The target is a 5'-nucleotidase from the Bacillus cereus group, possibly just one domain of the enzyme.

Target sequence: MHNWKVTGVDTHSSEHKAVVDLVNKGILEIPKTEDGKYTNIASINTKDAITKEEIVALSQKVNINPNQFNHVKTKGEFYKKLNKIIEKM

Starting antibody Fv, with VH and VL each numbered sequentially: VH: QVQLVQSGGEVKKPGASVKVSCKASGYTFTNYDISWVRQAPGQGLEWMGWINPNSGKTNYEQKFQGRVTMTTDTSTGTAYMELRSLTSDDTAVYYCARGILPLFGVRVSFGMDVWGQGTTVTVSS VL: DIQLTQSPDSLAVSLGERATINCKSSQSLYDSKYNANRLAWYQQKPGQPPKLLIYWAKYQASGVPDRFSGSGSGTDFTLTISSLQAEDVAVYYCQQNYNYPYTFGGGTKVDIK

Modelled complex:
């Protein structure tokens, strides 16, 4: 019954909540197998570094300026800030 | 440090098959798509197809459908492209190239940011 | 299939001068889901694989000098080299990644005048 999970932070953290919110909004897309099902070990590690390309892609998807993320270093920091910006829109 | 290293050049007769390998290093192999692109002598670039090493999903250009098979071995971080029923029109340099797979949440191509050195396949009578 | 037409087929530009390469698509490359035009530019020097310069029409890939810029939208795109250097002698290709099959332009050869 497992689809995907957030690692690197506690389930009650604001970073965990931000990832779950972005997935539920359809902004973060979870990889699927060829038949459209999630892998058994699909996970997002909030401690992983965020790349310029990921920042650009998600910022473009929600039509915001990627320069707002010049100082974020991890996926967790990026997703938390991105989710806050989207909530104010 | 990110590299794609391809197998050596090959000479084939018409009707034969060729299988080119592409060994990835310096990154998480399943995070990136692999495309195969060829270039005939003095010609431009031709996209052949694409494989997602995470899902195993492939997309082949129509002219190669039925003649090409793209696979991966995730335990060794190696991609393979097999082209069957070769003709002289298949003489080209064959490249593997890493596309930018979205890590969870971004699933579109951005282009091909790292390329192998190329494998020359010559098909002659 | 999406056809890409590059112009000119070749050009010669004096060192330090501006080089401009055009790419026209047979259909719009605008992806409304990502608010982006899905066009890339590559540089290829003799005997070498292509090198990614620009993705999504206007973003520089890592390690690409600032003199390379991309612009345009929809069907009309431009690669600009603001001050041509000797090492910029190459063939330049546009490529769409909007729909399968991904396709390349025919290439533009850039030489020093």
């Amino acid at each position: 019954m497992h689809n995907w999970k957030v690692t690197g932070v506690d389930t009650h953290s604001s970073e965990h909540k931000a990832v779950v919110d972005l997935v539920n909004k359809g902004i973060l897309e979870i990889p699927k197998t060829e038949d459209g099902k999630y892998t058994n070990i699909a996970s997002i590690n909030t401690k992983d570094a965020i790349t310029k390309e990921e920042i650009v892609a998600l910022s473009q998807k929600v039509n915001i300026n990627p320069n707002q993320f010049n100082h974020v270093k991890t996926k967790g920091e990026f997703y938390k800030k991105l989710n806050k910006i989207i909530e104010k829109m | 440090q990110v590299q794609l290293v391809q197998s050596g050049g090959e000479v084939k007769k018409p009707g034969a098959s060729v299988k080119v390998s592409c060994k990835a290093s310096g990154y998480t192999f399943t995070n990136y798509d692999i495309s195969w692109v060829r270039q005939a002598p003095g010609q431009g670039l031709e996209w052949m197809g694409w494989i997602n090493p995470n899902s195993g999903k492939t997309n082949y250009e129509q002219k190669f459908q039925g003649r090409v098979t793209m696979t991966t071995d995730t335990s060794t971080g190696t991609a393979y492209m097999e082209l069957r029923s070769l003709t002289s029109d298949d003489t080209a340099v064959y490249y593997c190239a890493r596309g930018i797979l979205p890590l969870f949440g971004v699933r579109v191509s951005f282009g091909m940011d790292v390329w192998g050195q190329g494998t020359t396949v010559t098909v002659s009578s | 299939d999406i056809q890409l037409t590059q112009s000119p087929d070749s050009l010669a530009v004096s060192l330090g001068e501006r080089a401009t390469i055009n790419c026209k698509s047979s259909q719009s490359l605008y992806d409304s889901k990502y608010n982006a035009n899905r066009l890339a530019w590559y540089q290829q020097k003799p005997g070498q694989p292509p090198k990614l310069l620009i993705y999504w029409a206007k973003y520089q890939a890592s390690g690409v000098p600032d003199r390379f810029s991309g612009s345009g939208s929809g069907t009309d795109f431009t690669l600009t080299i603001s001050s041509l250097q000797a090492e910029d002698v190459a063939v330049y290709y546009c490529q769409q990644n909007y729909n399968y099959p991904y396709t390349f332009g025919g290439g533009t050869k850039v030489d020093i005048k």

All structures and changes in binding described here are computed, and none has been measured.

## Mutant 1: VL S62N

The first baseline is the starting design. Its VL S62, in CDR-L2, has no steady contact with the target, and S62N gives it a slightly longer polar side chain.

Predicted affinity is about the same, so serine stays. The asparagine finds no lasting partner either, which probably explains why the swap matters so little.

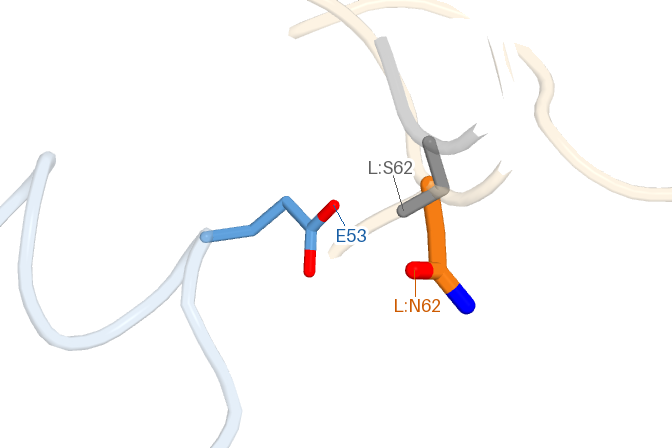
VL S62N near target E53, with the old side chain in gray, the new one in orange and the target in blue. The close-ups each come from a single predicted structure, whose polar contacts are dashed; the text counts only contacts that most of the models share.

## Mutant 2: VL N35D

VL N35, in CDR-L1, hydrogen-bonds through its backbone to target Q60. N35D keeps the side chain's shape but turns a neutral amide into a negatively charged carboxylate.

The mutant is predicted to bind worse and is dropped. It has no reliable modelled pose, so its contacts cannot be read. Aspartate has the same backbone as asparagine, which points to the side chain: a charge may be costly to bury here, or the amide's ability to donate hydrogen bonds may matter.

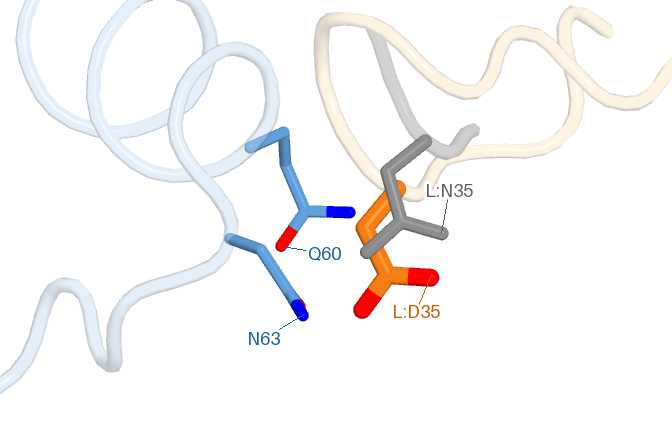
VL N35D, laid onto the baseline's pose, with target Q60 and N63.

## Mutant 3: VL Y34I

Next door, VL Y34 rests against target K61. Y34I replaces its flat aromatic ring with a shorter, branched hydrocarbon.

Predicted affinity falls sharply, and tyrosine is kept. The complex cannot be modelled with confidence. Lysine has a long greasy stem beneath its charged tip, and a ring can lie along that stem in a way isoleucine probably cannot.

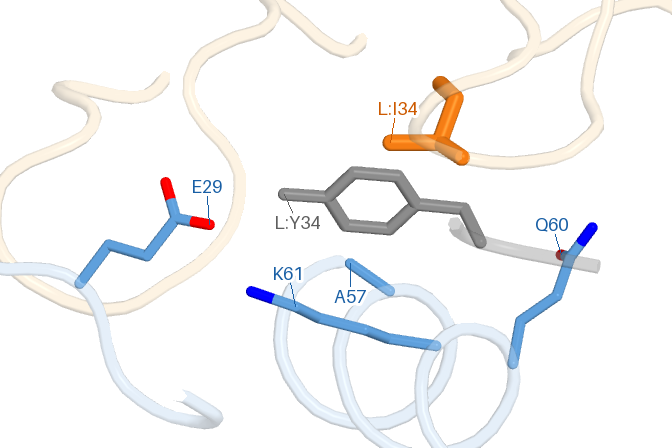
VL Y34I with target E29, A57, Q60 and K61.

## Mutant 4: VH L103F

VH L103 sits in CDR-H3 without touching the target consistently. L103F makes it larger and aromatic.

This mutant ranks level with the baseline and is not carried forward. The phenylalanine only grazes target E54, while VL K33 stops packing against target K61. The added bulk seems to find no surface that it fits closely.

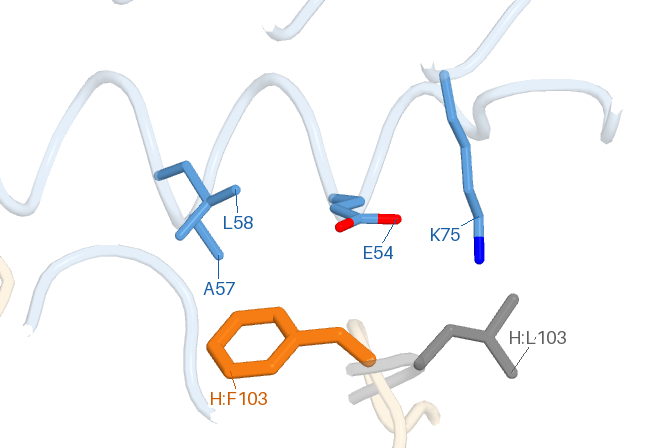
VH L103F with target E54, A57, L58 and K75.

## Mutant 5: VL K33R

VL K33, in CDR-L1, forms a salt bridge with target E29. It also leans on target K61, bringing like charges close together. K33R keeps the positive charge but spreads it over a broader group.

Predicted affinity hardly moves, and lysine stays. The arginine makes only glancing contact with target E29 and K61. Losing the attraction may be offset by easing the repulsion, or this salt bridge may simply contribute little.

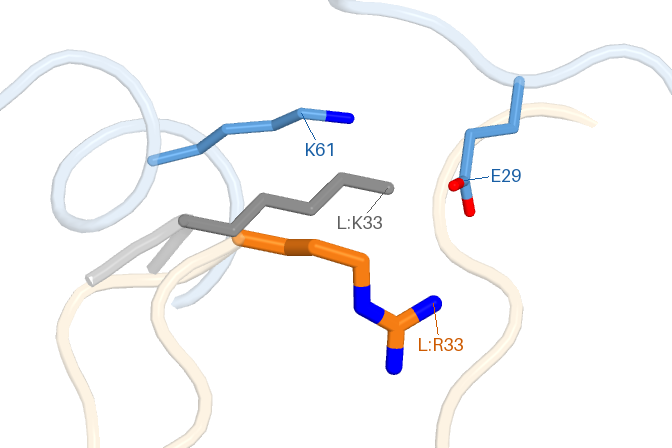
VL K33R with target E29 and K61.

## Mutant 6: VH L103V

L103V shortens VH L103, which has no steady partner, by a carbon and moves its branch point next to the backbone.

The mutant is predicted to bind more tightly and becomes the baseline. Although smaller, the valine packs against target E54 and L58, both on a helix. The rest of the loop adjusts: VH V106 moves from target A57 and L58 to E29, and VH G105 loses its backbone-to-backbone hydrogen bond with E29. A compact side chain probably lets this part of CDR-H3 settle against the helix, as neither leucine nor phenylalanine does.

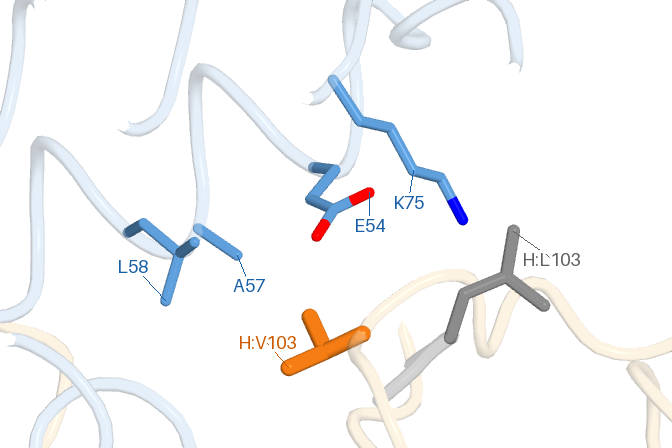
VH L103V with target E54, A57, L58 and K75.

## Mutant 7: VH V103H

V103H puts a polar ring in place of the valine that lies against target E54 and L58.

It ranks worse, so valine remains. The pose shifts, and the histidine lands on target P31 instead. VH G105 and V106 return to their starting contacts, and VL Q60 loses its backbone hydrogen bond to target K52. Histidine is probably too large or too polar for the spot that valine fills.

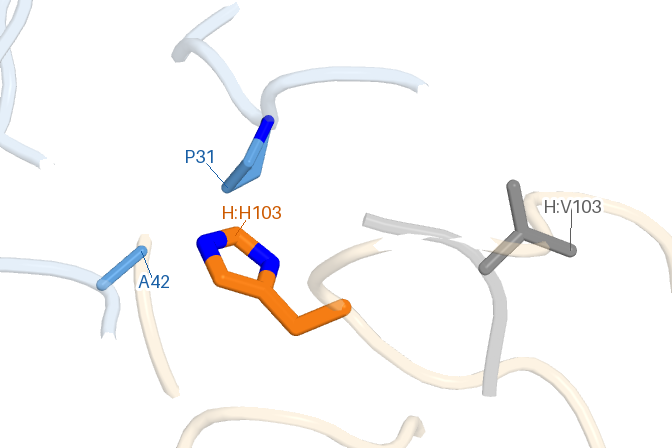
VH V103H with target P31 and A42, the baseline laid onto the mutant's pose.

## Mutant 8: VH N54R

VH N54, in CDR-H2, just brushes target Y38. N54R adds both reach and a positive charge.

There is no clear change in predicted affinity, and the swap is set aside. The arginine holds no steady contact, suggesting that this position is too peripheral for it to help. In CDR-H3, VH G105 regains its bond to target E29 and VH V106 moves from E29 to L58, with no evident net benefit.

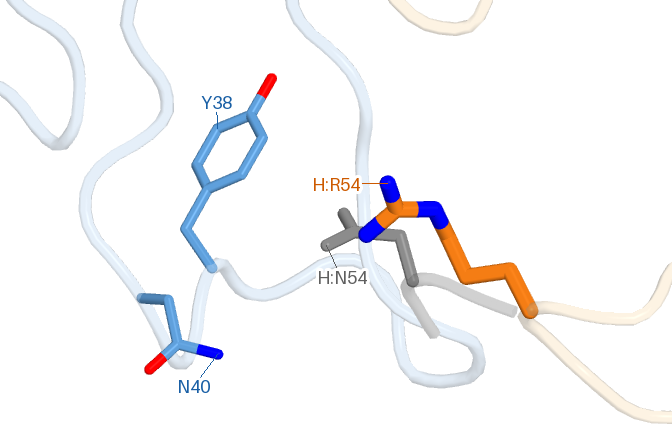
VH N54R with target Y38 and N40.

## Mutant 9: VH P53I

VH P53, also in CDR-H2, makes no regular contact with the target. P53I removes proline's constraint on the backbone and adds a branched hydrophobic group.

The mutant is predicted to bind about as well as the baseline, which stands. Isoleucine does not engage the target either. The pose shifts, VH G105 and V106 rearrange as in the previous mutant, and VL N35 loses a hydrogen bond that it makes to target N63 in the baseline. These contacts appear able to come and go at little cost.

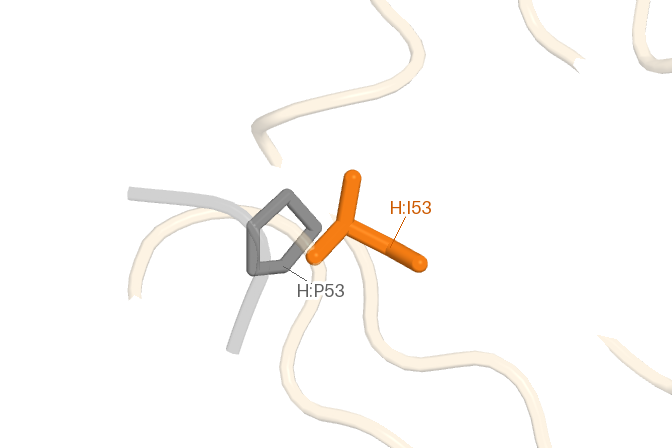
VH P53I, with no target residue near enough to be drawn.

## Mutant 10: VL Y34F

In the current baseline, VL Y34 packs against target A57 as well as K61. Y34F removes only its hydroxyl.

Predicted affinity holds steady, and tyrosine is retained. Phenylalanine keeps the same packing and adds a hydrogen bond from its backbone to target Q60. Beside it, VL N35 trades its bond to target N63 for one to the backbone of Q60. Together with the large drop for isoleucine, this suggests that the ring matters and the hydroxyl is dispensable.

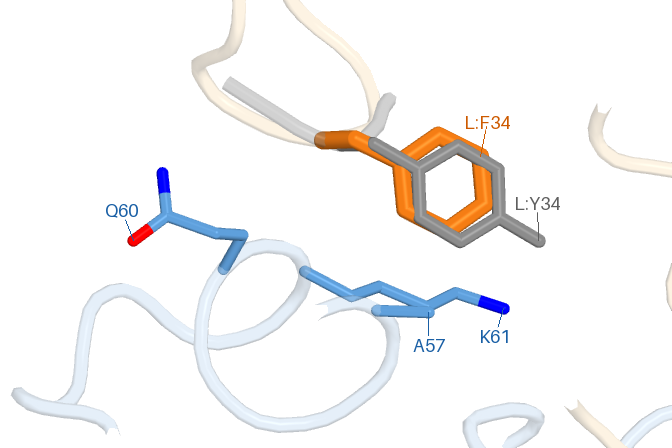
VL Y34F with target A57, Q60 and K61.

## Mutant 11: VL N35S

VL N35 bonds to target Q60 through its backbone and to target N63 through its side chain. N35S leaves the position neutral and polar but shortens it.

The mutant is predicted to bind more weakly and is discarded. Serine keeps the backbone bond but not the one to N63. The pose shifts, CDR-H3 rearranges, and VL W56 comes off target Q60. The missing N63 bond is unlikely to be the whole reason, since VH P53I and VL Y34F lose it without penalty. Asparagine's size and neutral amide may together help to seat CDR-L1.

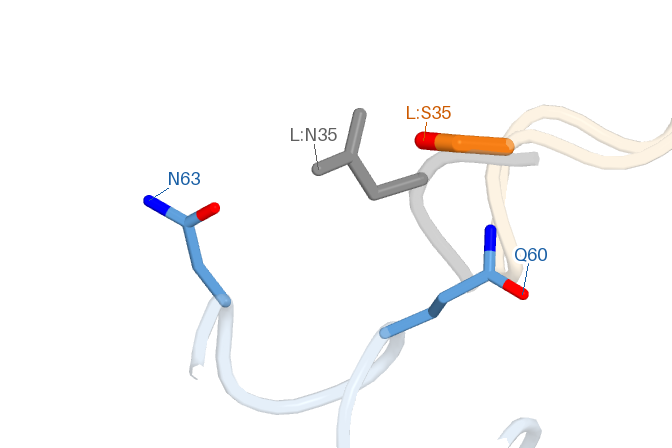
VL N35S with target Q60 and N63.

## Mutant 12: VL N35D

N35D is now made on the baseline carrying VH L103V, where VL N35 bonds to both target Q60 and N63.

Predicted affinity is much lower, and asparagine stays. Once more, no trustworthy pose emerges. With aspartate losing on both backgrounds and serine losing too, the position appears to need more than polarity: neither a charged look-alike nor a smaller neutral group stands in for the amide.

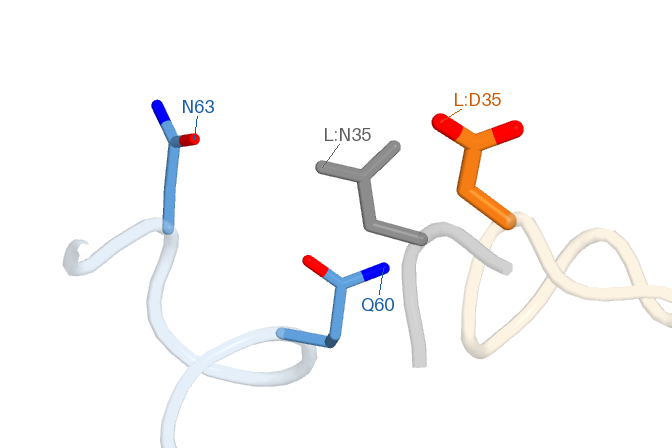
VL N35D with target Q60 and N63.

## Mutant 13: VH L101I

VH L101, in CDR-H3, has no steady target contact. L101I keeps its size and hydrophobicity but shifts the branch toward the backbone.

Predicted affinity rises, and the swap joins VH L103V in the baseline. The contacts do not explain the gain: isoleucine has no steady partner either, and VL N35 loses its bond to target N63. Branching next to the backbone restricts a loop's motion, so one possibility is that isoleucine favors a CDR-H3 shape suited to binding.

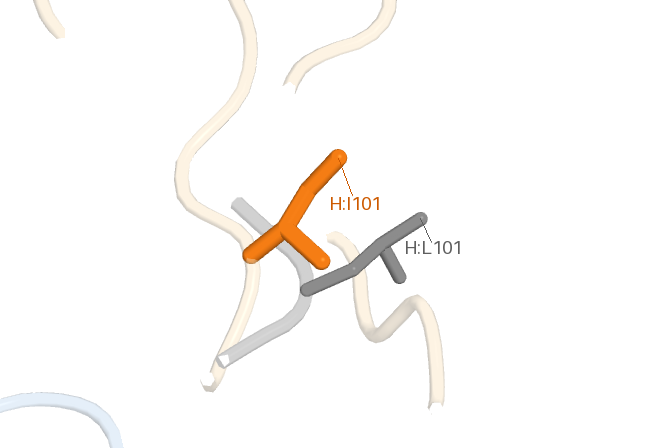
VH L101I, with no target residue within drawing range.

## Mutant 14: VH G105L

VH G105, in CDR-H3, only skims target P31. G105L adds a sizeable hydrophobic side chain where there was none, at the price of glycine's flexibility.

The mutant is predicted to bind better and takes over as the baseline. Leucine packs on target P31, A42 and I44, a nonpolar patch formed by loops. Its neighbors gain too: VH V103 reaches target A57, and VH F104 reaches target V19 and bonds through its backbone to target E54.

On the VL side, K33 is no longer close to the like charge of target K61, while W56 and Y59 lose contact with target Q60 and P66, respectively. Burying more hydrophobic surface around CDR-H3 probably outweighs those losses.

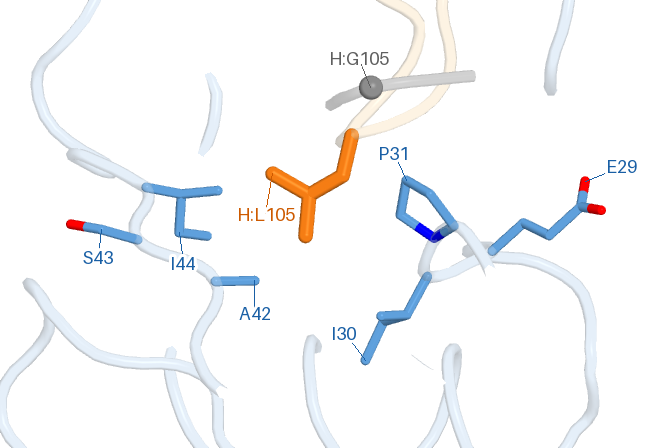
VH G105L with target E29, I30, P31, A42, S43 and I44.

## Mutant 15: VL S62N

VL S62 still has no steady partner on the target, and S62N is tried on the baseline that now includes VH G105L.

The two rank about equally, so the baseline is unchanged. Asparagine merely brushes target K52, apparently too lightly to matter.

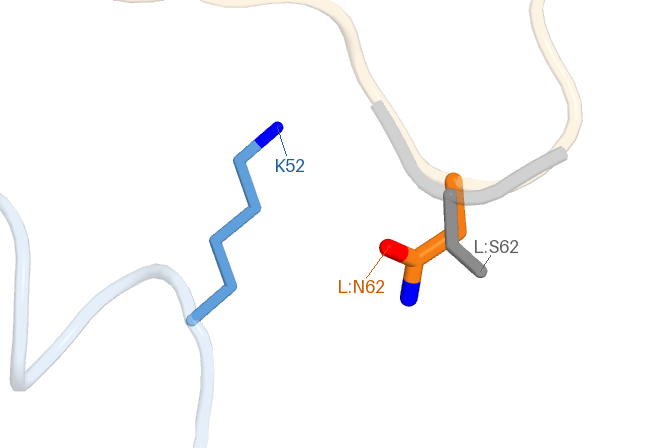
VL S62N with target K52.

## The best design and what the target wants

The best design is VH L101I+L103V+G105L, with VL unchanged. It is predicted to bind far better than the start, though its modelled interface is only moderately confident.

Final sequence: VH: QVQLVQSGGEVKKPGASVKVSCKASGYTFTNYDISWVRQAPGQGLEWMGWINPNSGKTNYEQKFQGRVTMTTDTSTGTAYMELRSLTSDDTAVYYCARGIIPVFLVRVSFGMDVWGQGTTVTVSS VL: DIQLTQSPDSLAVSLGERATINCKSSQSLYDSKYNANRLAWYQQKPGQPPKLLIYWAKYQASGVPDRFSGSGSGTDFTLTISSLQAEDVAVYYCQQNYNYPYTFGGGTKVDIK

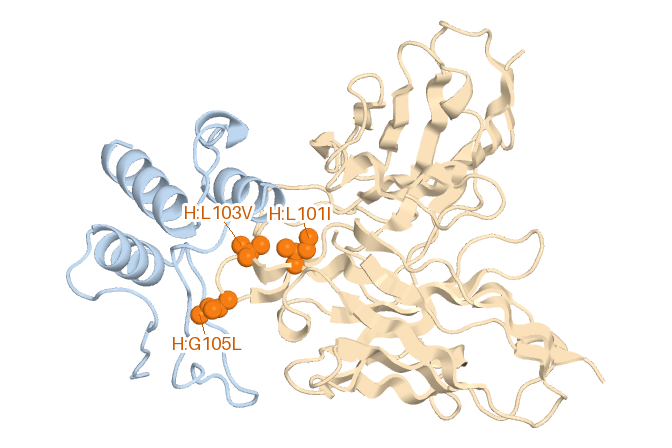
The whole final complex, with the target in pale blue, the binder in pale orange and the side chains that differ from the start as orange spheres.

The predictions favor a hydrophobic CDR-H3 with side chains sized to their sites. VH 103 does best as a compact valine against target E54, A57 and L58, and VH 105 does better as leucine than glycine, covering target P31, A42 and I44. Isoleucine is preferred to leucine at VH 101 and touches target E53 in the final model, although its gain appears before that contact does. VH F104, never swapped, lies among target V19, V23, L28, E29, I30, I44 and Y79, with VH V106 on target E29 and P31 and VH F110 on target E53 and A57.

In VL, the predictions favor an aromatic ring at 34, against target A57 and K61, and asparagine at 35, beside target Q60. Lysine and arginine serve about equally at VL 33, near target E29. VL Y55, W56 and Y59 lay further rings along the target helix from E53 to Q60, but their importance is untested.

The swaps to avoid, on these predictions, are isoleucine at VL 34, aspartate or serine at VL 35, and histidine at VH 103. Those tried at VH 53, VH 54 and VL 62, which have little or no contact with the target, bring no predicted benefit.